Biochemist: The target is 3-phospho-D-glycerate guanylyltransferase from Alphaproteobacteria: MSVVAIIPVRSLIDGKTRLAPVLDGAERYKFSARLLAHTLRTTAALAVNTMVVSRCLEAREMAHASGAHNLFEVTRGGLNPALNRASKVARARGAARILVLPADLPFVCLDDLHTLIWHAGRAGAAIAPDQLRDGTNALCIPAGHSFRFRFGVGSFFRHQREAEKVGLDMAVVCRPSLAFDVDWPNDFSQLKALEERNRGTHFTAGLQNTT

The starting design is a 75-residue minibinder: MNYKEGFFDFVDELEAYVEEQGYDYDSVYDKKVRKALIAKLKKKGLDRNDMVKAFSSVFDMDEGDIMMLFYDEEN

Here is the predicted structure of the unmutated complex.
């Protein structure tokens, strides 16, 4: 059963505006690009076709360079309509399932994505909440389904309500690697502290050096 | 997180109206659009804080930014 990973990217330049107190524009760009590169490497290791959905030229160039497909976001209605269209495009191209995976998860890993997909296959769909169990950090559903994406504040609840409405059983998958997203200055500080203790990939390297 | 009973019904209704009207991200910056959306939510009994959260959800914007738009509306 084929899975397509869909990575929505709003902007590498104008993204992560909540990080402005701790990162300047060039630093936010660099940080966002590192996160996208990690997400693309992780979906490549998952051995699924990847589709980047964006109006951002550089995000699409990174997708192309990594062997991922591009879908230009033609809508101005926001993330959710763009994902609805991407899901239908994926189905038209033969996908049975989609994995929606925003590029905000520095610790996203192959094993936990396999776990999410496996639960989606068993239940019908699967959702990974953020740490507060308020938002949605990953979502795996049948491609082109009548399920409507509800990303945003309270999306953990809204997606479960949507699944119930359309008769789609949805498993909740709680993994630390899927729960930690970097959106606020405290998240960035936490990530930097963790990276200083480890020798892995360093998303914060060369950023905020004057502390 | 605690949400008032029926809050997500209001969010669903707001989003449906936004889609029906063909609004996009930038539409939230149009004062006439905000006024119409606020009026719709007031009929359902949402207070200001809940309306801010509903706009934040539908337009994928920080609550602080939404609050600034509401202040502009008052002035």
């Amino acid at each position: 059963m084929s899975v397509v990973a869909i990575i929505p990217v709003r902007s590498l330049i104008d993204g992560k505006t909540r990080l402005a107190p701790v990162l300047d524009g060039a630093e936010r760009y660099k940080f966002s690009a590192r996160l996208l590169a990690h997400t693309l490497r992780t979906t490549a290791a998952l051995a699924v076709n990847t589709m980047v959905v964006s109006r951002c030229l550089e995000a699409r160039e990174m997708a192309h360079a990594s062997g991922a497909h591009n879908l230009f976001e033609v809508t101005r209605g926001g993330l959710n309509p763009a994902l609805n269209r991407a899901s239908k495009v994926a189905r038209a191209r033969g996908a049975a399932r989609i994995l929606v995976l925003p590029a905000d998860l520095p610790f996203v890993c192959l094993d936990d994505l396999h776990t999410l997909i496996w639960h989606a296959g068993r239940a019908g769909a699967a959702i990974a909440p953020d740490q507060l169990r308020d938002g949605t950090n990953a979502l795996c559903i049948p491609a082109g389904h009548s399920f409507r994406f509800r990303f945003g504040v309270g999306s953990f609840f809204r997606h479960q309500r949507e699944a119930e409405k359309v008769g789609l059983d949805m498993a909740v998958v709680c993994r630390p690697s899927l729960a930690f997203d970097v959106d606020w200055p405290n998240d960035f500080s936490q990530l930097k502290a963790l990276e200083e203790r480890n020798r892995g990939t360093h998303f914060t390297a060369g950023l905020q050096n004057t502390t | 997180m605690n949400y008032k009973e029926g809050f997500f019904d209001f969010v669903d209704e707001l989003e449906a109206y936004v889609e029906e009207q063909g609004y996009d991200y930038d539409s939230v910056y149009d004062k006439k659009v905000r006024k119409a959306l606020i009026a719709k939510l007031k009929k359902k009994g949402l207070d200001r804080n809940d309306m801010v959260k509903a706009f934040s959800s539908v337009f994928d914007m920080d609550e602080g930014d939404i609050m600034m738009l509401f202040y502009d509306e008052e002035n």

Where do they meet?

Structural biologist: At an arginine-rich surface. The binder's first helix lays Phe8 against target Gly154, Phe157, Arg158 and Arg161, while its Asp9, Asp12, Glu15 and Glu19 form salt bridges with target arginines. Binder Ser57 meets the target loop at Val153. All structures and binding effects here come from computation rather than measurement.

Biochemist: With the starting design as the current lead, does F8I/V11R/D24T/S57A make it stickier?

Structural biologist: No, it is predicted to be far less sticky, with no reliable placement. The binder loses Phe8's ring and the Ser57 hydroxyl that bonds to target Val153's backbone. Its new Arg11 may also repel target Arg158.

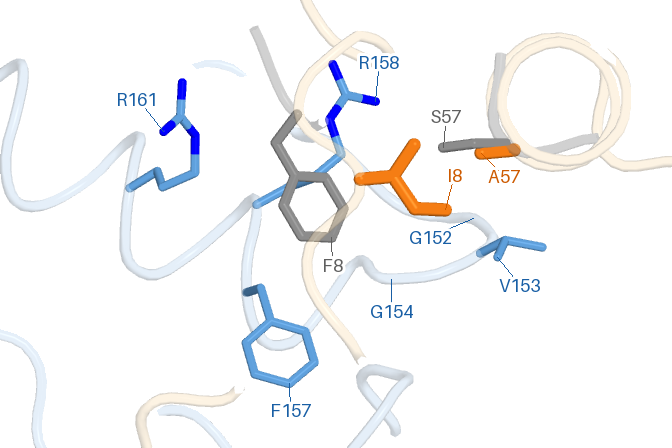
F8I and S57A overlaid on the lead's pose, with old side chains gray, new ones orange, and target residues including Val153 and Phe157 blue. These views use one predicted model apiece and draw its polar contacts as dashes; the text goes by what most predictions agree on, which may be fewer bonds.

Biochemist: Quick sanity check on F8W/Y29K/D62E: gain, loss, or wash?

Structural biologist: A predicted loss. Binder position 8 stays aromatic, position 62 stays acidic, and Tyr29 has no stable contact to lose. The variant's placement is uncertain, and the contacts don't explain the drop.

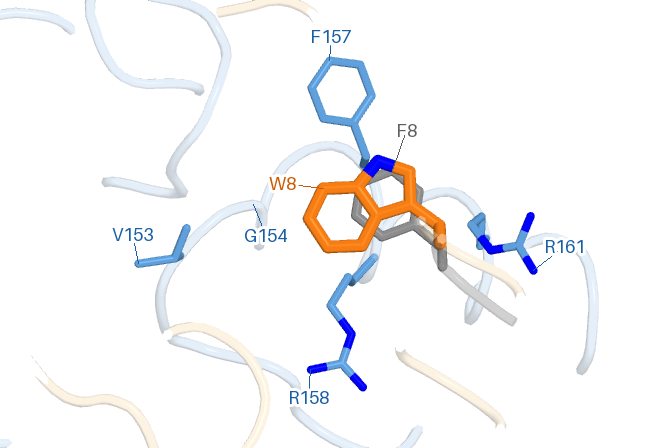
F8W beside target Gly154, Phe157, Arg158 and Arg161.

Biochemist: Does F8E/D24Y/Y25Q/S57W leave binding unchanged?

Structural biologist: No, predicted binding falls sharply, without a dependable pose. A charge replaces the binder's Phe8 ring, and tryptophan may be too bulky where its Ser57 meets the target backbone.

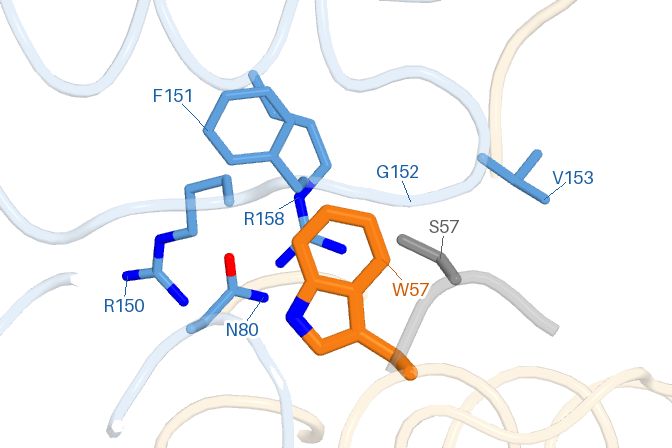
S57W near target Val153 and Arg158.

Biochemist: Is the binder stickier with Y3E/V11N/E15I/Y25H?

Structural biologist: No, much less sticky in the prediction. The new contacts are unclear, but isoleucine cannot reproduce binder Glu15's salt bridges to target Arg150 and Arg158, and the binder's Tyr3 ring no longer lies against target Phe157.

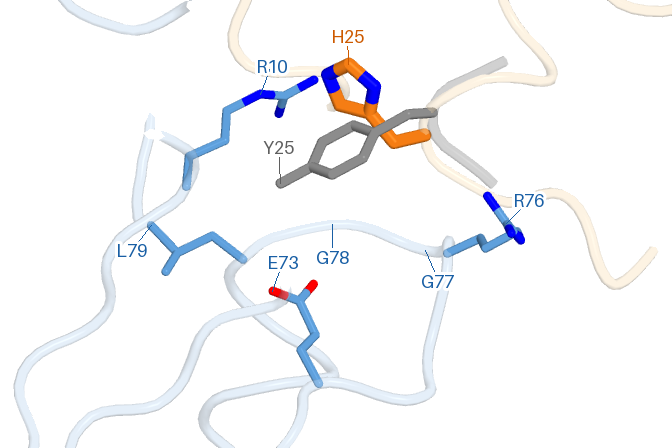
Y25H overlaid on the lead's pose near target Arg10, Arg76 and Gly78.

Biochemist: Gain, loss, or wash for V11G/D12I/D60E?

Structural biologist: A large computed loss, with no settled pose. Binder Asp12's charge, paired with target Arg158 and Arg161, disappears, and glycine may loosen the first helix.

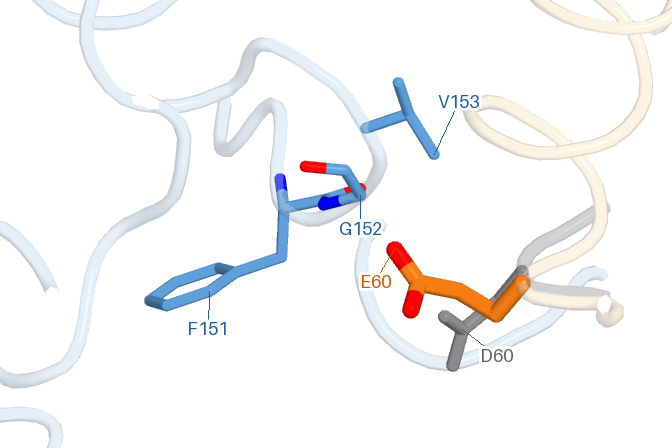
D60E overlaid on the lead's pose near target Phe151, Gly152 and Val153.

Biochemist: Is binding unchanged by Y3F/F7Y/F8S/Y23L?

Structural biologist: No, modelled binding drops steeply, and the fit is unresolved. Binder Tyr3 loses the hydroxyl suited to bonding with target Asp134, while serine is probably too small to replace binder Phe8.

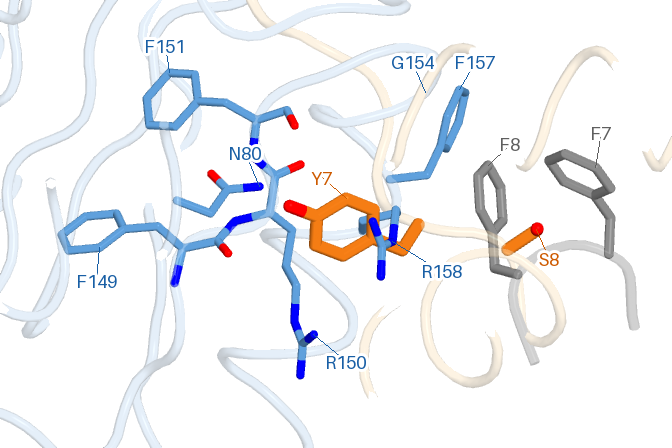
F8S and F7Y overlaid on the lead's pose near target Phe151, Phe157 and Arg158.

Biochemist: Does D12Y/E15D/D24G make it stickier?

Structural biologist: No, it is predicted to be less sticky. One arginine-pairing acid on the binder is removed and another shortened, possibly limiting its reach, though the pose is too uncertain to tell.

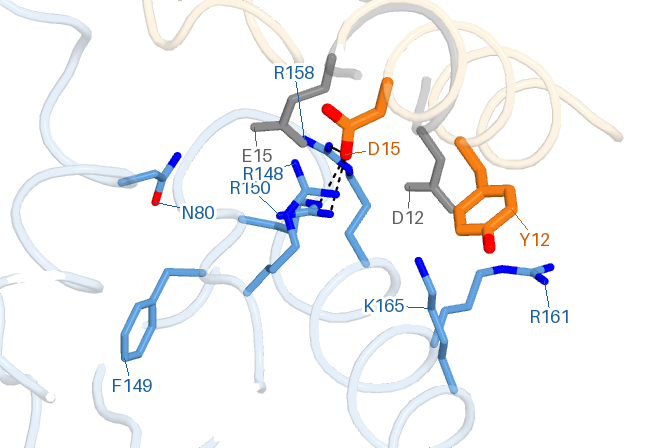
D12Y and E15D near target Arg150, Arg158 and Arg161.

Biochemist: Quick check on V11E/Y25E/S57E: gain, loss, or wash?

Structural biologist: A large predicted loss, with no clear docking. Extra acid evidently isn't enough for this basic surface. Binder Val11 rests against target Arg158 and binder Ser57 against target Val153, close fits that glutamate may spoil.

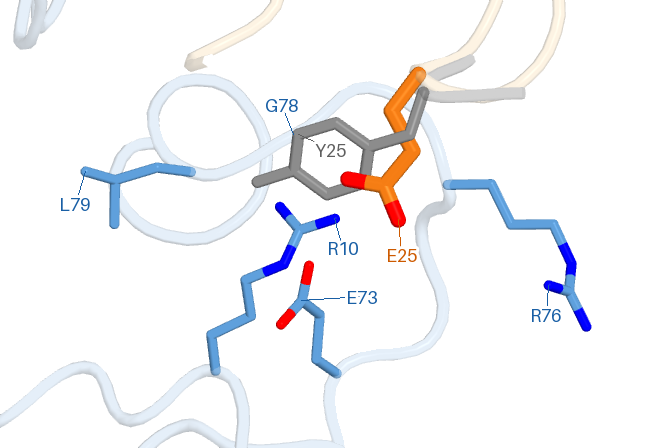
Y25E overlaid on the lead's pose near target Arg10, Arg76 and Leu79.

Biochemist: Does Y3V/K53Y/S57I leave binding as it is?

Structural biologist: No, expected binding goes far down, and placement is doubtful. Valine and isoleucine cannot supply the side-chain hydrogen bonds of binder Tyr3 and Ser57, a plausible cause.

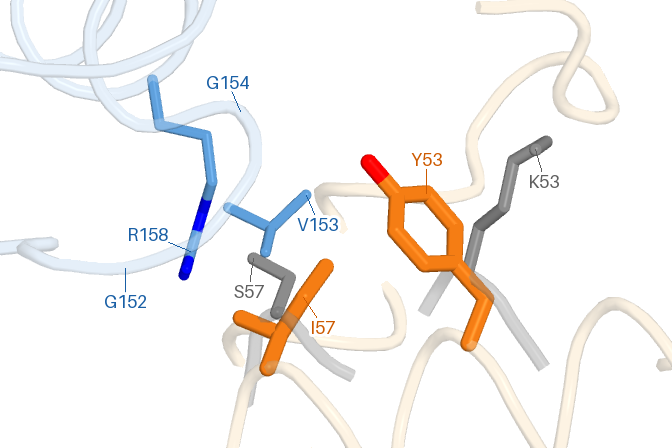
S57I and K53Y near target Val153 and Arg158.

Biochemist: Any stickier with E15R/Y23F/K53M/D62E?

Structural biologist: No, far less sticky by prediction, with no trustworthy pose. Reversing binder Glu15's charge probably turns attraction to target Arg150 and Arg158 into repulsion, although the other mutations may contribute.

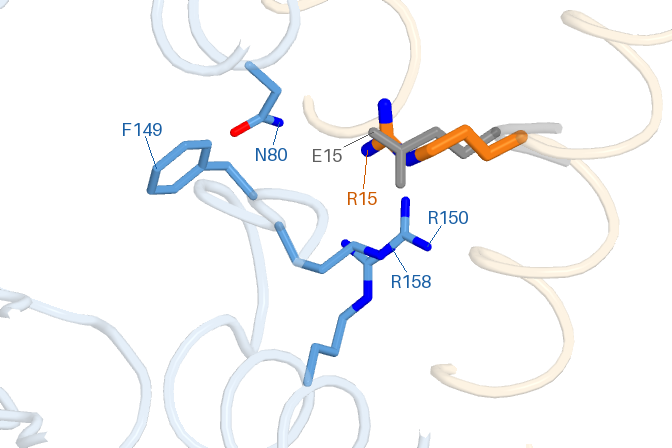
E15R near target Arg150 and Arg158.

Biochemist: Is D12P/D24A/S56Y/M61F a gain, loss, or wash?

Structural biologist: A heavy computed loss, leaving the interface undefined. Proline removes binder Asp12's salt bridges and, lacking a backbone amide hydrogen, may distort the helix carrying the neighbouring acids.

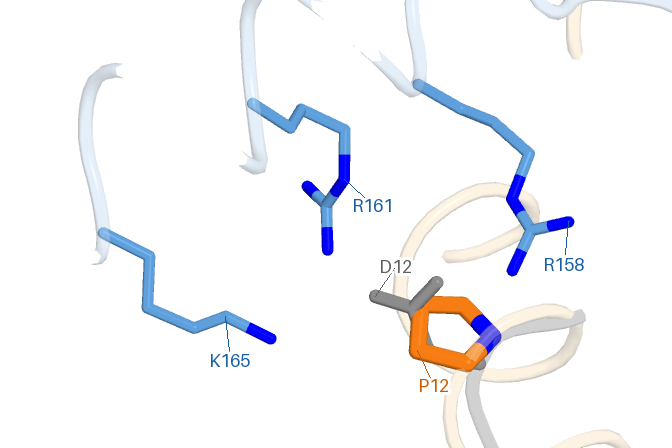
D12P overlaid on the lead's pose near target Arg158 and Arg161.

Biochemist: Does binding stay the same with Y3H/E15T/S56F?

Structural biologist: No, predicted binding is much weaker, so the starting design remains the current lead. No firm pose emerges, but threonine lacks the charge and reach with which binder Glu15 bridges target arginines.

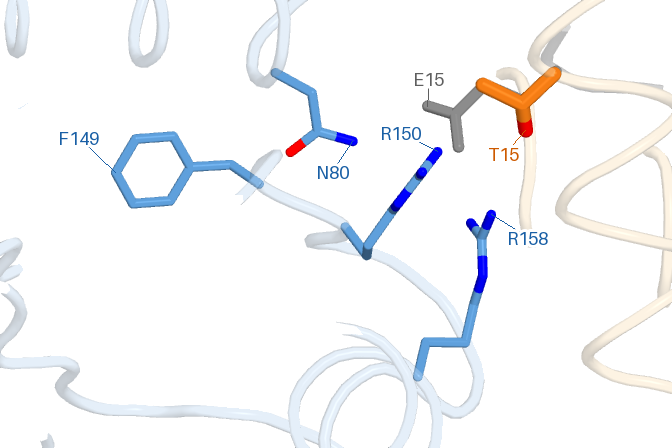
E15T overlaid on the lead's pose near target Arg150 and Arg158.

Biochemist: Does F8W/D50E/M61K make the binder stickier?

Structural biologist: Yes, it is predicted to be far stickier and becomes the current lead. Binder Trp8 touches the same target residues as phenylalanine, perhaps covering them better with its larger ring. Binder position 50 still has no stable contact, and position 61 shifts from grazing target Arg18 to grazing Val153.

Elsewhere, binder Ser57 gains a backbone hydrogen bond to target Arg158, and binder Ser56 and Tyr25 settle against target Val153 and Gly77, respectively. Binder Asp12 loses its bridge to target Arg158, and binder Asp24 leaves target Arg76. F8W also appears in an earlier losing variant, so it cannot take sole credit.

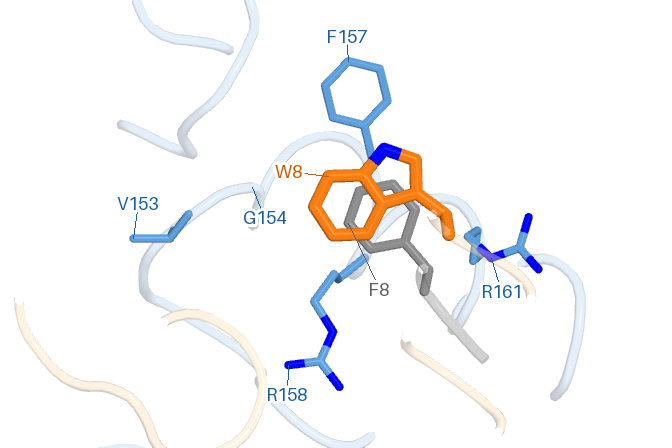
F8W with target Gly154, Phe157, Arg158 and Arg161.

Biochemist: On that lead, is Y3F/D9P/V52R/G64I a gain, loss, or wash?

Structural biologist: A large predicted loss, without a convincing pose. The binder gives up Tyr3's hydrogen bond to target Asp134 and Asp9's bridge to target Arg161, and proline may again disturb the helix.

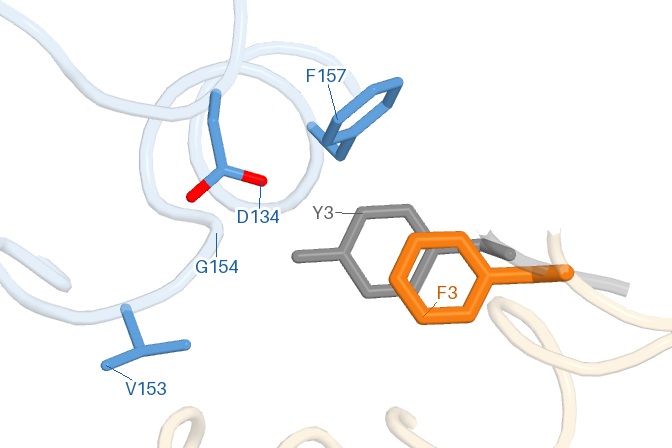
Y3F overlaid on the lead's pose near target Asp134 and Phe157.

Biochemist: Does Y3F/W8D/D9E/D62E leave binding unchanged?

Structural biologist: No, computed binding plunges, and the placement is unreliable. Despite the nearby target arginines, aspartate probably cannot replace the broad packing surface of binder Trp8.

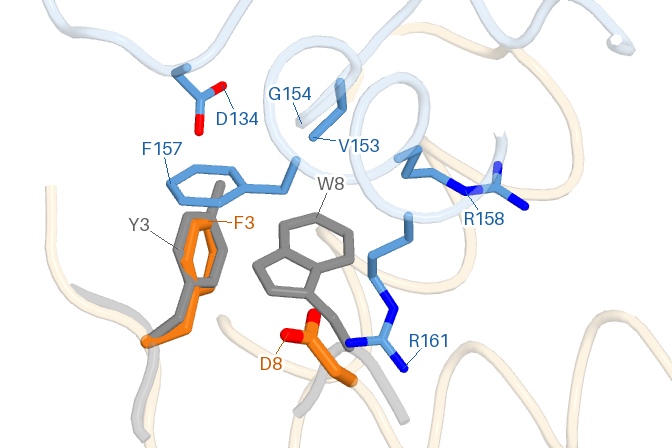
W8D and Y3F overlaid on the lead's pose near target Asp134, Phe157 and Arg161.

Biochemist: Does F10K/Y29K/D62E make it stickier?

Structural biologist: No, it is modelled as far less sticky. Binder Glu62 keeps the bridge to target Arg18, and binder positions 10 and 29 have no lasting target contact before or after. Binder Asp12 regains target Arg158, while the binder's Tyr25 and Ser56 lose their added packing. Those shifts hardly explain so large a drop.

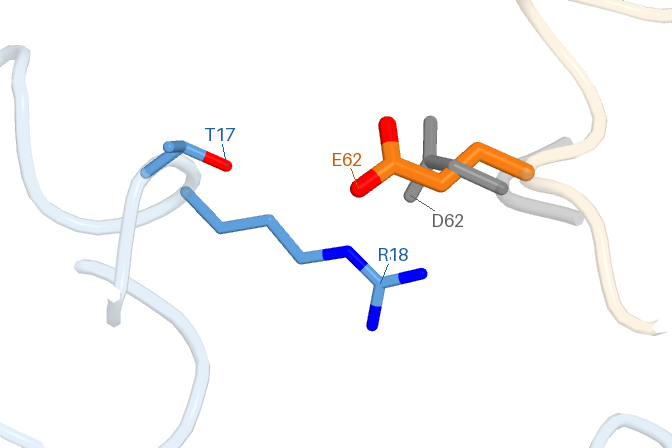
D62E beside target Thr17 and Arg18.

Biochemist: Sanity check on Y3W/Y25F/D60Y: gain, loss, or wash?

Structural biologist: A large expected loss, with the new contacts unresolved. In the current lead, binder Asp60 forms a salt bridge with target Arg10, which tyrosine cannot keep. Tryptophan may also fit poorly where binder Tyr3 meets target Asp134.

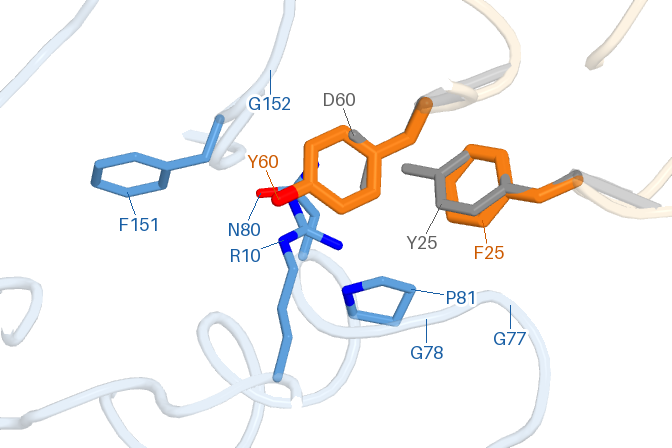
Y25F and D60Y overlaid on the lead's pose near target Arg10, Gly77 and Gly78.

Biochemist: Is binding unchanged with F10K/Y25A/D62E/E63T?

Structural biologist: No, predicted binding goes up, making this the current lead. Binder Ala25 gives up tyrosine's packing against target Gly77 and Gly78, binder Thr63 only brushes target Val153 where glutamate rests against it, and binder Glu62 keeps the bridge to target Arg18. These contacts don't explain the gain. F10K/D62E also occurs in a losing variant with Y29K, so the difference lies in keeping Tyr29, adding Y25A/E63T, or both.

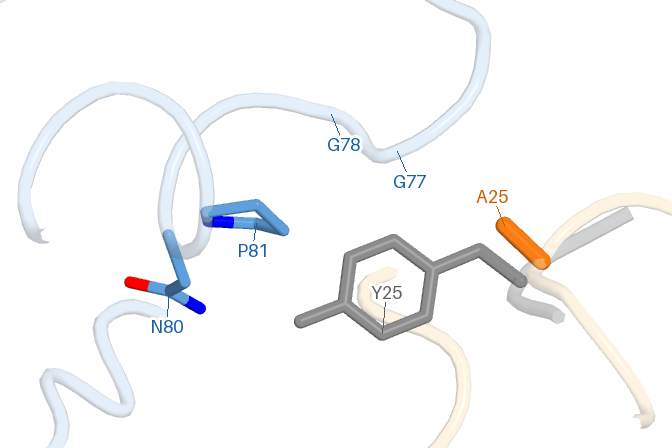
Y25A near target Gly77 and Gly78.

Biochemist: Which design comes out best overall?

Structural biologist: That one, carrying F8W/F10K/Y25A/D50E/M61K/D62E/E63T. It has a confidently modelled interface and is predicted to bind far better than the start: MNYKEGFWDKVDELEAYVEEQGYDADSVYDKKVRKALIAKLKKKGLDRNEMVKAFSSVFDKETGDIMMLFYDEEN

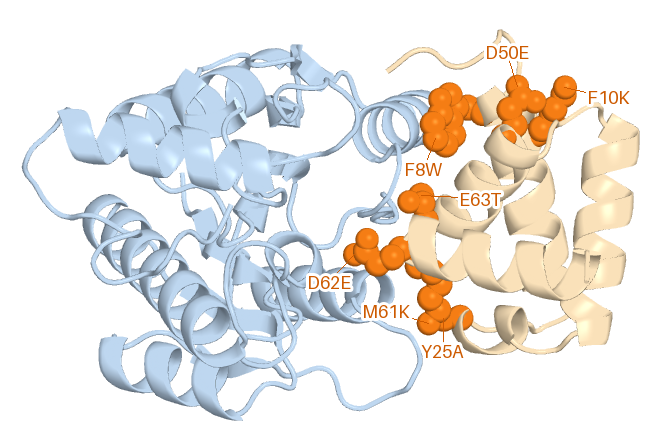
The final complex, with the target pale blue, the binder pale orange, and side chains that differ from the start as orange spheres.

Biochemist: So what does this target want from a binder?

Structural biologist: The predictions favor a large aromatic at binder position 8, against target Gly154, Phe157, Arg158 and Arg161, with the binder's compact Val11 alongside. They favor acids at binder positions 9, 12, 15 and 19 for target Arg161, Arg158, Arg150 and Arg148, and at 60 and 62 for target Arg10 and Arg18. Binder Tyr3 offers a hydroxyl to target Asp134, and small serines at binder positions 56 and 57 fit against target Val153. The binder's Tyr25 ring appears dispensable, at least in the final combination.

They disfavor small or charged residues at binder position 8, bulk at 57, replacing Tyr3, removing the paired acids, and proline or glycine within the first helix's contact face. Y29K is also suspect. Since every variant combines mutations, each of these preferences remains an inference.